Designing a minibinder against a bacterial LEA-2 domain protein

The target is a bacterial late embryogenesis abundant protein LEA-2 subgroup domain-containing protein.

Target sequence: MNKWLKIGIAGGLVLGAVKLFKMKTVSEKMVSNLSNPRIHKVDLKGIAFRTEIKIQNPTKNSMSITKPAVTLSTNGKYITSNSPEQKNITIQPLATTTIDTIELNIGWTALAGYVTGIITKAPTIIAAFKKKDLNAIAAALAIPMEMKYSLYANGLFYESEPQKIM

Starting binder sequence: LVDRLVAAARRESGASPEQIELFEAFLRFKAERKGGEEGLQAEELKNDFRAVMLFSNQMSDEIIDRHQAVISRVMA

Predicted starting complex, target first:
């Protein structure tokens, strides 16, 4: 159920992502987090993941950021990242900006490098997705997955800690 | 290690001075996050740098490829 998924991810988000947008600069007050990381679609092509990112600017100054790059990994090993999209985003002062939907796609054959027998398991995972059974999907994949994001803000690089999403 | 990577990229990548500054900022952040330069992993650097540079449209594929080649050679 979507509420359970959000609670589980939010729990990890609260514990592992109470990190401020940390830089060794004057602008270390910015706070950011993944919002609603989720499996969007599972079909014959593979799995699509989605997330938003919330960025809080507690200062009175606007800030320009690059649209975040989101990467998916398992036990620190890179799996995939979102497709490139050129966009600079203005973060308004004293506001929270939600970076709209970021999508990552991975095909079944690419997953074979990380999940033994994934091609055979794909029908089960597709069926579990249709039932919104996150536990069944996680059990069938049988690997941990983490998301992290990175961006430049005023020429300074920032990368989140990896956050477990399953 | 970071200084060597930056110097090599400055000589070999064809990147502008501004682009080299982005590469340096990236490397120093990763080194600090990893507890020092010895924690840096070449494959992680190459993948993460490509992702952020392509997504932010800060470098062409060709210039990114040259930075990745510098990472591979210097960290071999």
């Amino acid at each position: 159920m979507n509420k359970w998924l959000k609670i589980g991810i939010a729990g990890g988000l609260v514990l592992g992502a109470v990190k401020l947008f940390k830089m060794k600069t004057v602008s270390e007050k910015m706070v950011s987090n993944l919002s609603n990381p989720r499996i969007h679609k599972v079909d014959l092509k593979g799995i699509a993941f989605r997330t938003e990112i919330k960025i809080q600017n507690p200062t009175k100054n606007s800030m320009s950021i690059t649209k975040p790059a989101v990467t998916l990994s398992t036990n620190g090993k890179y799996i995939t990242s979102n497709s490139p999209e050129q966009k600079n985003i203005t973060i308004q002062p004293l506001a929270t900006t939600t970076i709209d939907t970021i999508e990552l796609n991975i095909g079944w054959t690419a997953l074979a490098g990380y999940v033994t027998g994934i091609i055979t398991k794909a029908p089960t995972i597709i069926a579990a997705f249709k039932k919104k059974d996150l536990n069944a999907i996680a059990a069938a994949l049988a690997i941990p997955m983490e998301m992290k994001y990175s961006l430049y803000a005023n020429g300074l690089f920032y990368e989140s800690e990896p956050q477990k999403i399953m | 290690l970071v200084d060597r990577l930056v110097a090599a990229a400055r000589r070999e990548s064809g990147a502008s001075p501004e682009q080299i500054e982005l590469f340096e900022a990236f490397l120093r952040f990763k080194a600090e996050r990893k507890g020092g330069e010895e924690g840096l992993q070449a494959e992680e650097l190459k993948n993460d740098f490509r992702a952020v540079m392509l997504f932010s449209n800060q470098m062409s594929d060709e210039i990114i490829d040259r930075h990745q080649a510098v990472i591979s050679r210097v960290m071999a």

All structures and binding effects here are computed rather than measured, and may be mistaken.

The first design, p.Phe55Thr, is predicted to bind much worse than the starting binder. Phe55, on the binder's third helix, lies against target Lys67 to Ala69 and Asn82 to Glu85. With threonine, the complex has no reliably modelled arrangement. A short, branched side chain probably cannot cover the surface that the ring does.

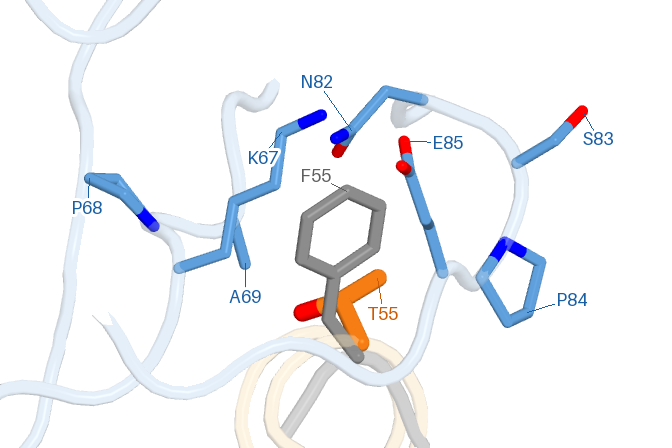
Close-up of p.Phe55Thr laid onto the earlier pose near target Ala69 and Pro84, with the old side chain gray, the new one orange and target residues blue. The close-ups each come from a single predicted structure, whose polar contacts are dashed; the text counts only contacts that most of the models share.

The pair p.Lys30Arg/p.Glu32Arg is expected to reduce affinity sharply. On the binder's second helix, Lys30 forms a salt bridge with target Glu159 close to target Lys148, while Glu32 has no steady partner. The variant's placement is uncertain. Added positive charge near Lys148 may be unwelcome, but either swap could be responsible.

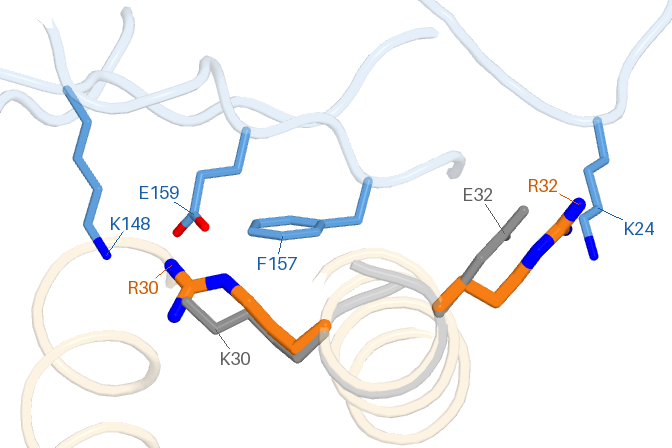
The p.Lys30Arg/p.Glu32Arg variant overlaid on the earlier pose, with target Lys148 and Glu159.

With p.Phe55His/p.Ser56Gln, the binder is predicted to bind better. His55 keeps a ring against target Pro84 and hydrogen bonds to the backbone of Asn82 and Glu85. In the following binder loop, Ser56 merely rests on target Thr66, whereas Gln56 also hydrogen bonds to it and to the backbone of Lys67 and Ser150. Polar groups appear to suit this site, though the credit cannot be divided. This becomes the running best.

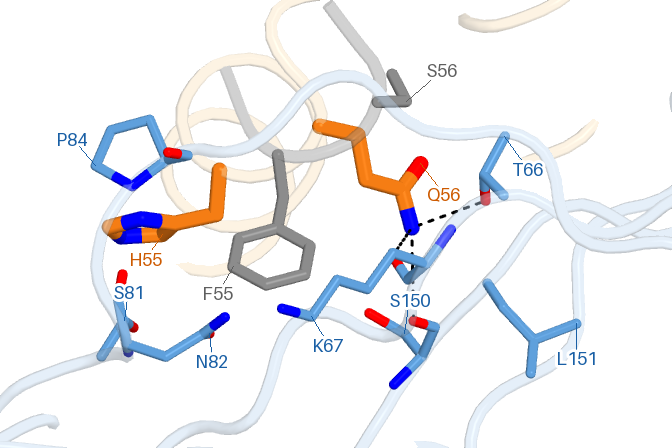
The p.Phe55His/p.Ser56Gln swaps among target Thr66, Lys67, Asn82, Pro84 and Ser150.

Adding p.Phe29Asn/p.Lys30Arg is predicted to be strongly deleterious. Binder Phe29, on the second helix, covers target Phe157, Tyr158 and Glu159, and Lys30 pairs with Glu159. No dependable complex emerges after the swaps. Asparagine would give up aromatic packing, but Arg30 also appears in the earlier unfavorable pair and may share the blame.

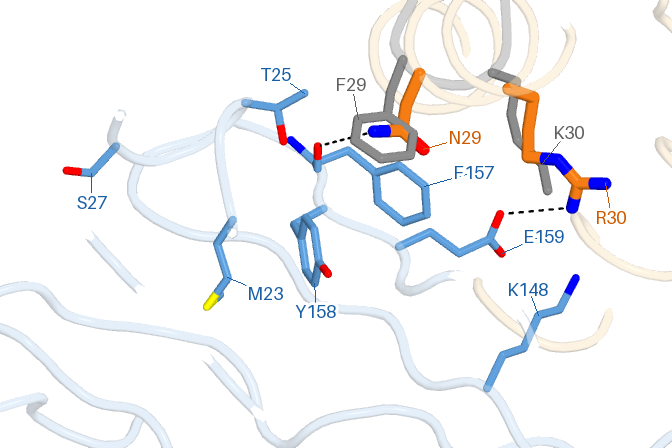
The p.Phe29Asn/p.Lys30Arg swaps beside target Lys148, Phe157, Tyr158 and Glu159.

The design p.Ala25Met/p.Arg33Leu is predicted to bind far worse. Both positions are on the binder's second helix. Ala25 only grazes target Tyr152, Gly155 and Phe157, while Arg33 makes a salt bridge with Glu161 and a hydrogen bond to the Glu159 backbone. The variant cannot be placed reliably. Leucine offers neither interaction, and methionine's own effect is unknown.

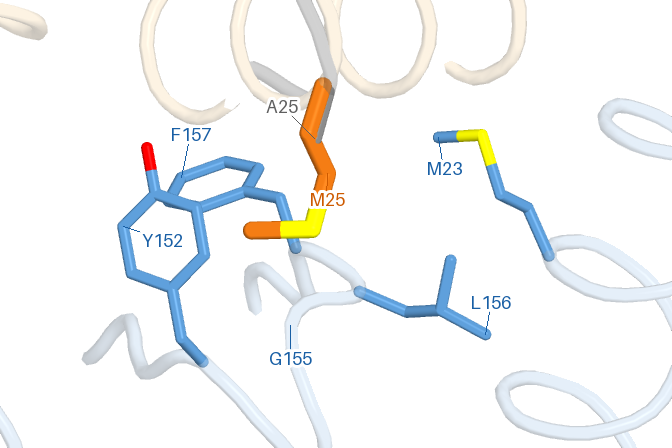
The p.Ala25Met swap laid onto the earlier pose, near target Tyr152, Gly155 and Phe157.

On its own, p.Arg33Ile is expected to reduce affinity greatly, and it too leaves the binding mode unresolved. Removing the binder's arginine is therefore enough for a large predicted loss. Its long, positive side chain presumably matters because it can reach both target Glu161 and the neighboring backbone.

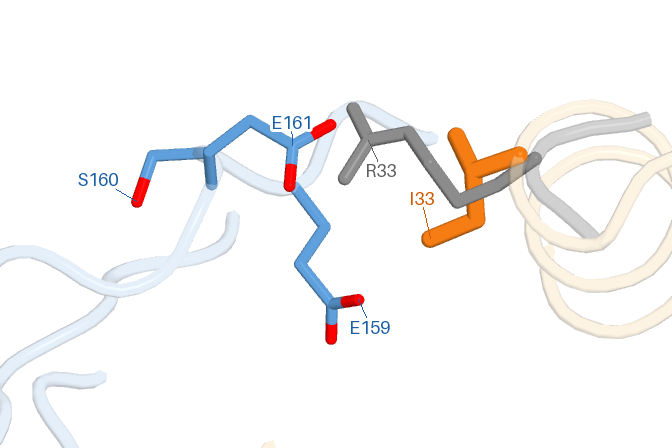
The p.Arg33Ile swap superimposed on the earlier pose, facing target Glu159, Ser160 and Glu161.

The combination p.Lys30Thr/p.His55Val is predicted to be highly deleterious. Threonine cannot keep binder Lys30's salt bridge to target Glu159, and valine lacks the ring that His55 sets against target Ser81, Asn82 and Pro84. The model settles on no clear arrangement, and either loss might account for that.

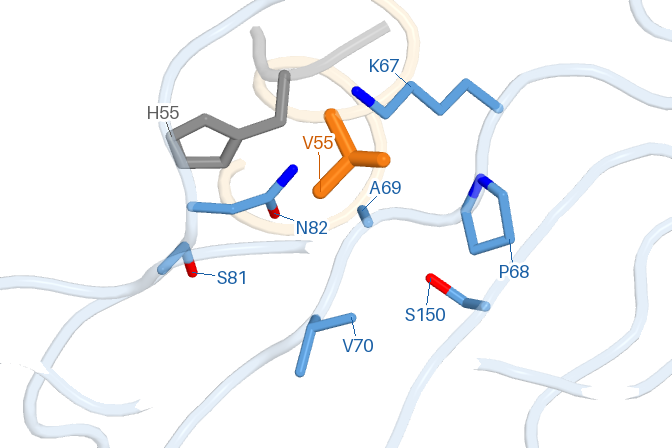
The p.His55Val swap overlaid on the earlier pose, near target Ala69, Ser81 and Asn82.

Next, p.Met53Leu/p.Asn57His is expected to enhance affinity. Leu53, on the binder's third helix, leans on target Tyr152 as methionine does, while His57 in the loop touches target Gln86 more lightly than asparagine. Elsewhere, binder Arg33 gains a hydrogen bond to the target Ser160 backbone and Phe29 reaches target Thr25, but His55 and Gln56 lose hydrogen bonds. These mixed changes do not clearly explain the gain. Both swaps enter the running best.

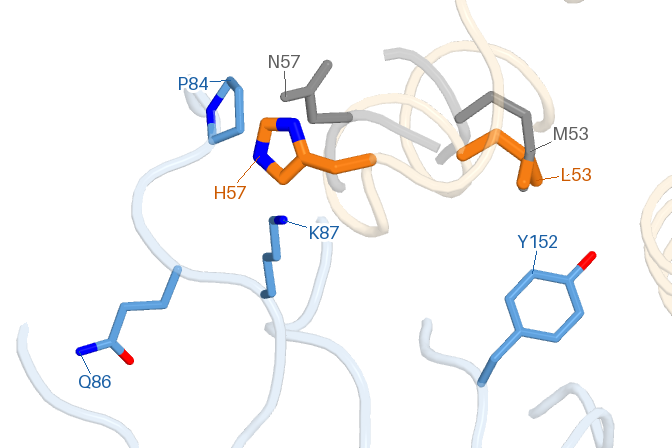
The p.Met53Leu/p.Asn57His swaps with target Gln86 and Tyr152.

The pair p.Ala25Thr/p.Gln58Leu is predicted to be neutral. Binder Thr25 improves on alanine's glancing contact by meeting target Leu156 and hydrogen bonding to the Phe157 backbone. Leu58, in the binder loop, reaches target Tyr152 where glutamine has no steady contact. Losses elsewhere, including binder Arg33's bond to target Ser160, may offset these additions. Neither swap is kept.

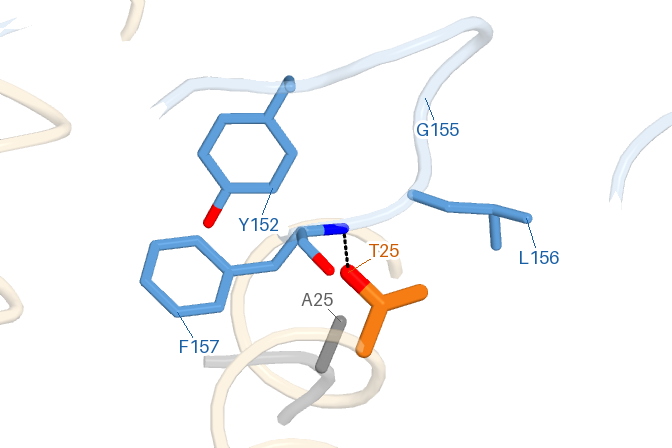
The p.Ala25Thr swap next to target Leu156 and Phe157.

With p.Leu22Tyr/p.Phe26Asn, the binder is predicted to bind much worse. On its second helix, Leu22 sits against target Tyr152, also hydrogen bonding to it through the backbone, and Phe26 rests on target Phe157. The variant has no trustworthy placement. Tyrosine may crowd this hydrophobic patch, or asparagine may leave it poorly covered.

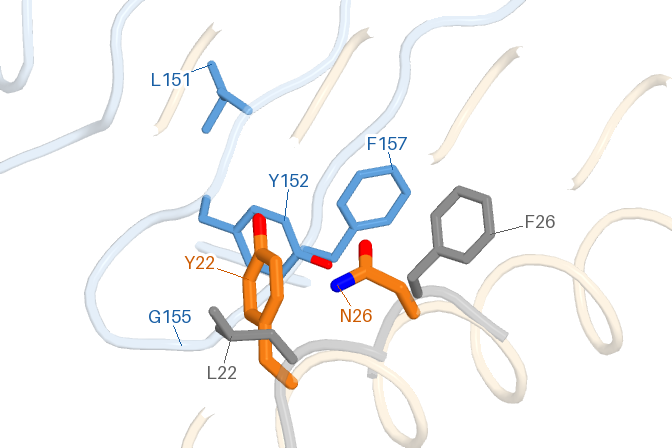
The p.Leu22Tyr/p.Phe26Asn variant laid onto the earlier pose, by target Tyr152 and Phe157.

The single swap p.Ala25His is predicted to be beneficial. Where binder Ala25 hardly reaches the target, histidine hydrogen bonds to the backbone of target Gly155. Further away, binder Leu54 gains a backbone bond to target Gln86, and His55 loses a bond to Asn82. The imidazole seems to have the reach and polarity to use this target loop, and His25 joins the running best.

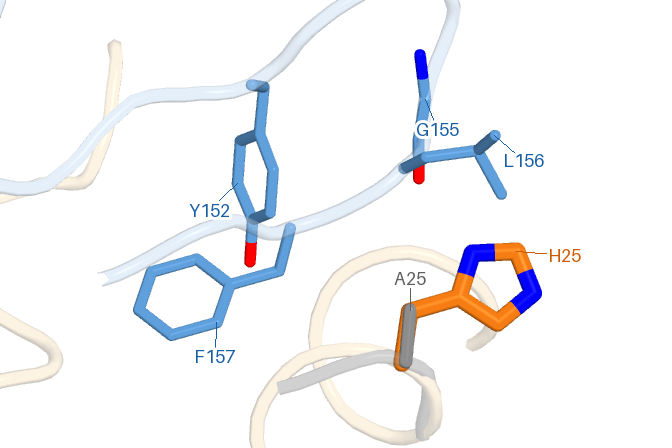
The p.Ala25His swap beside target Gly155, Leu156 and Phe157.

The design p.Arg33His/p.Asp48Glu is expected to reduce affinity substantially. Binder His33 only brushes target Glu161, without arginine's salt bridge or its bonds to the Glu159 and Ser160 backbone. Glu48, on the binder's third helix, keeps aspartate's salt bridge with target Lys148. The binder shifts, and its Val52 leaves target Ser150 and Leu151. Given the isoleucine result, losing Arg33 is the likelier cause, though Glu48 is not tested alone.

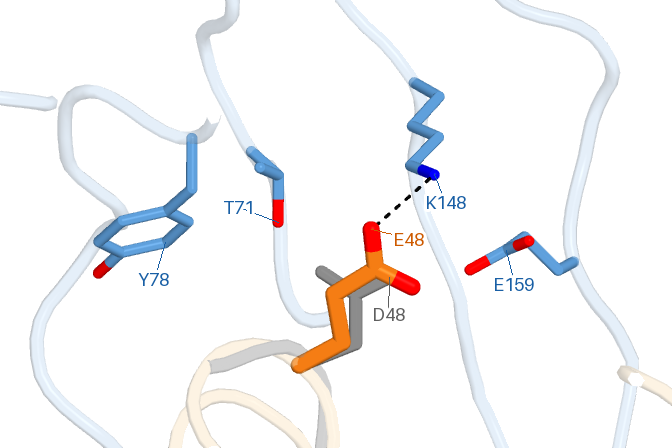
The p.Asp48Glu swap with target Tyr78, Lys148 and Glu159.

By itself, p.Asp48Tyr is predicted to bind worse. The binder's new ring lies against target Thr71, Tyr78 and Lys148, but the salt bridge to Lys148 disappears, as does binder Val52's contact with target Ser150 and Leu151. The charge pair seems worth more than the added packing, even though aspartate sits near the negative target Glu159.

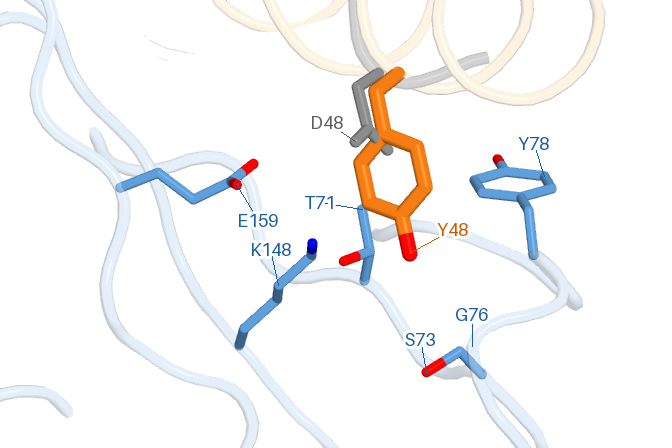
The p.Asp48Tyr swap among target Thr71, Tyr78 and Lys148.

Restoring the starting residue with p.Gln56Ser is expected to enhance affinity. By now binder Gln56 has lost its earlier hydrogen bonds and only skims target Gln86. Ser56 bonds to Gln86 through its backbone, and binder His57 bonds to the Gln86 backbone, although Leu54's bond there is lost. The smaller residue may let the loop settle better, suggesting that a swap's value depends on its neighbors. The running best takes Ser56.

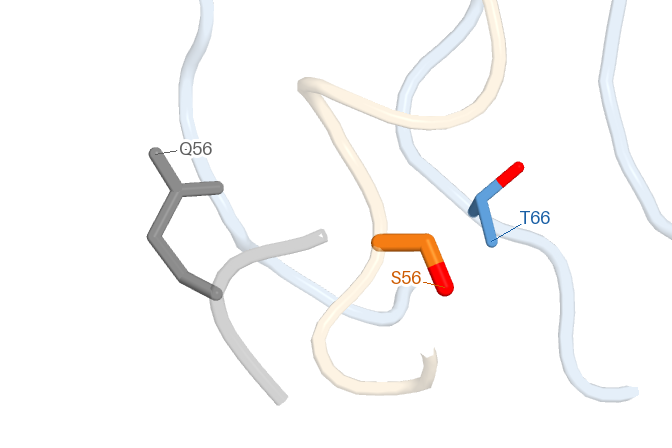
The p.Gln56Ser swap near target Thr66, with the old binder laid onto the new pose.

The swap p.Gln58Tyr is predicted to be beneficial. Binder Gln58 has only a faint contact with target Thr66, whereas tyrosine lies against both Thr66 and Tyr152. Binder Glu44 also gains a salt bridge to target Lys148, and His55 a backbone bond to target Lys87. The broad ring may span a gap that the earlier leucine, which reaches only Tyr152, does not. Tyr58 is carried forward.

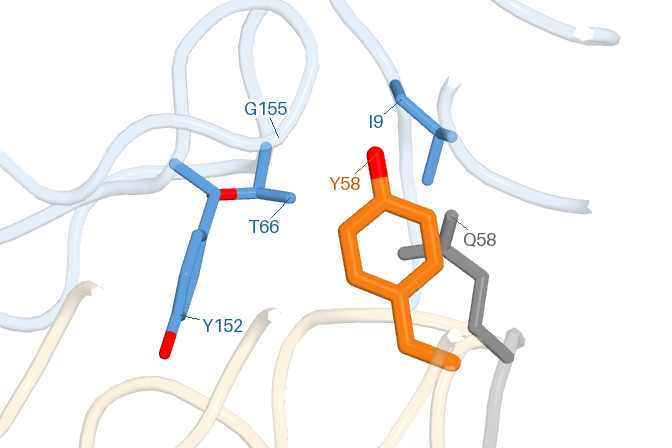
The p.Gln58Tyr swap with target Thr66 and Tyr152.

With p.Val52Tyr, the design is predicted to bind far worse. Val52, on the binder's third helix, nestles against target Ser150, Leu151, Tyr152 and Phe157. Tyrosine keeps Ser150 and Phe157 and reaches Ala69, but loses Leu151 and Tyr152, while binder His25 comes off target Leu156. Despite new hydrogen bonds from binder His55, the ring is probably too bulky for this site.

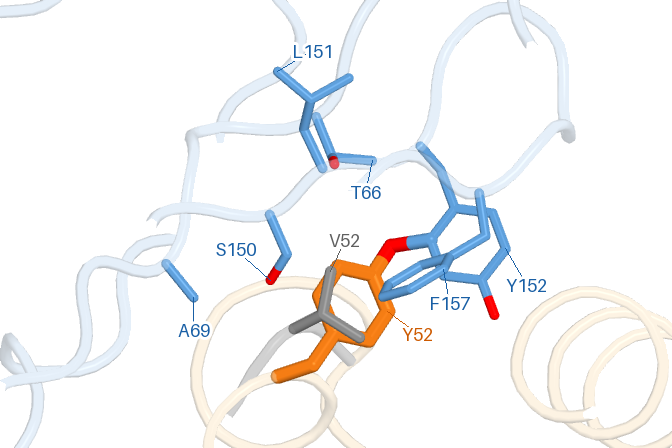
The p.Val52Tyr swap amid target Ala69, Ser150, Leu151, Tyr152 and Phe157.

A large predicted reduction in affinity follows p.Arg33Tyr, for which no convincing complex is modelled. Tyrosine can hydrogen bond, but it cannot replace binder Arg33's salt bridge to target Glu161. Together with the leucine, isoleucine and histidine designs, this points to a need for positive charge with long reach.

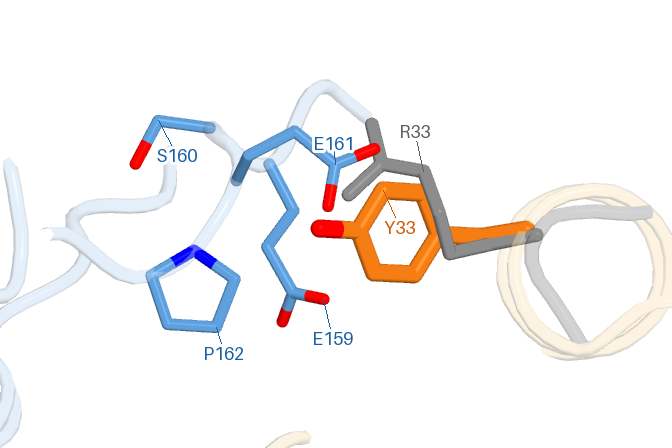
The p.Arg33Tyr swap overlaid on the earlier pose, opposite target Glu159, Ser160 and Glu161.

The pair p.Phe29Gln/p.His55Val is predicted to be strongly deleterious. Binder Gln29 still touches target Phe157 but gives up phenylalanine's contacts with Tyr158 and Glu159. Binder Val55 stays on target Ala69 and Pro84, without histidine's Lys67 contact or its hydrogen bonds to Asn82, Glu85 and Lys87. Both contact patches shrink, so neither swap can be singled out.

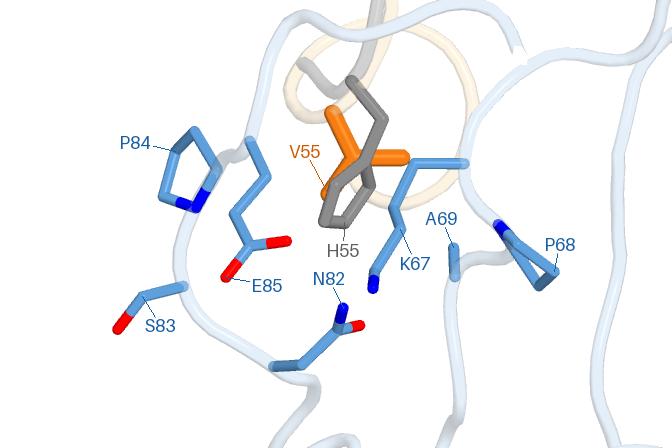
The p.His55Val swap near target Lys67, Ala69, Asn82, Pro84 and Glu85.

The best design overall carries p.Ala25His/p.Met53Leu/p.Phe55His/p.Asn57His/p.Gln58Tyr. It is predicted to bind far better than the starting binder, with a confidently modelled interface.

Final binder sequence: LVDRLVAAARRESGASPEQIELFEHFLRFKAERKGGEEGLQAEELKNDFRAVLLHSHYMSDEIIDRHQAVISRVMA

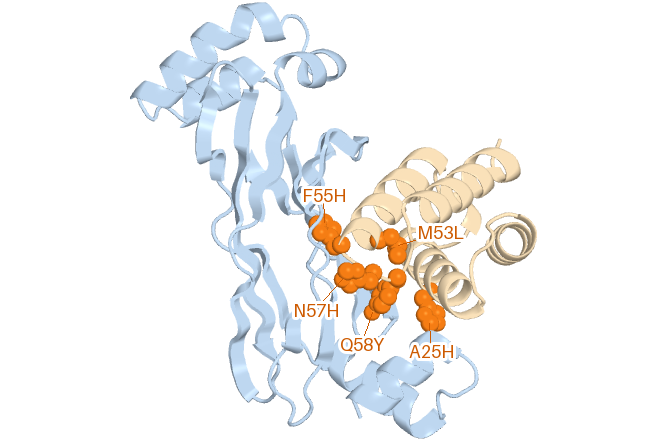
The whole final complex, with the target pale blue, the binder pale orange and side chains that differ from the start as orange spheres.

The predictions favor hydrophobic cover over the target strands bearing Tyr152 and Phe157, supplied by binder Leu22, Phe26, Phe29, Leu53 and a compact Val52. At the margins, they favor histidine at binder position 25 to reach the target Gly155 backbone, and tyrosine at 58 to span target Thr66 and Tyr152. Near target Pro84 and Gln86, they favor a ring at binder position 55, with histidine offering hydrogen bonds too, followed by a small serine at 56. They also favor matched charges: binder Arg33 with target Glu161, Asp48 and Glu44 with target Lys148, and Lys30 with target Glu159.

The clearest things to avoid in the binder, on these predictions, are replacing Arg33, putting a bulky ring at 52, trading the charge at 48 for packing, and shrinking 55 to a short, branched residue. Changes at 22, 26, 29 and 30 also look risky, though that evidence comes only from paired swaps.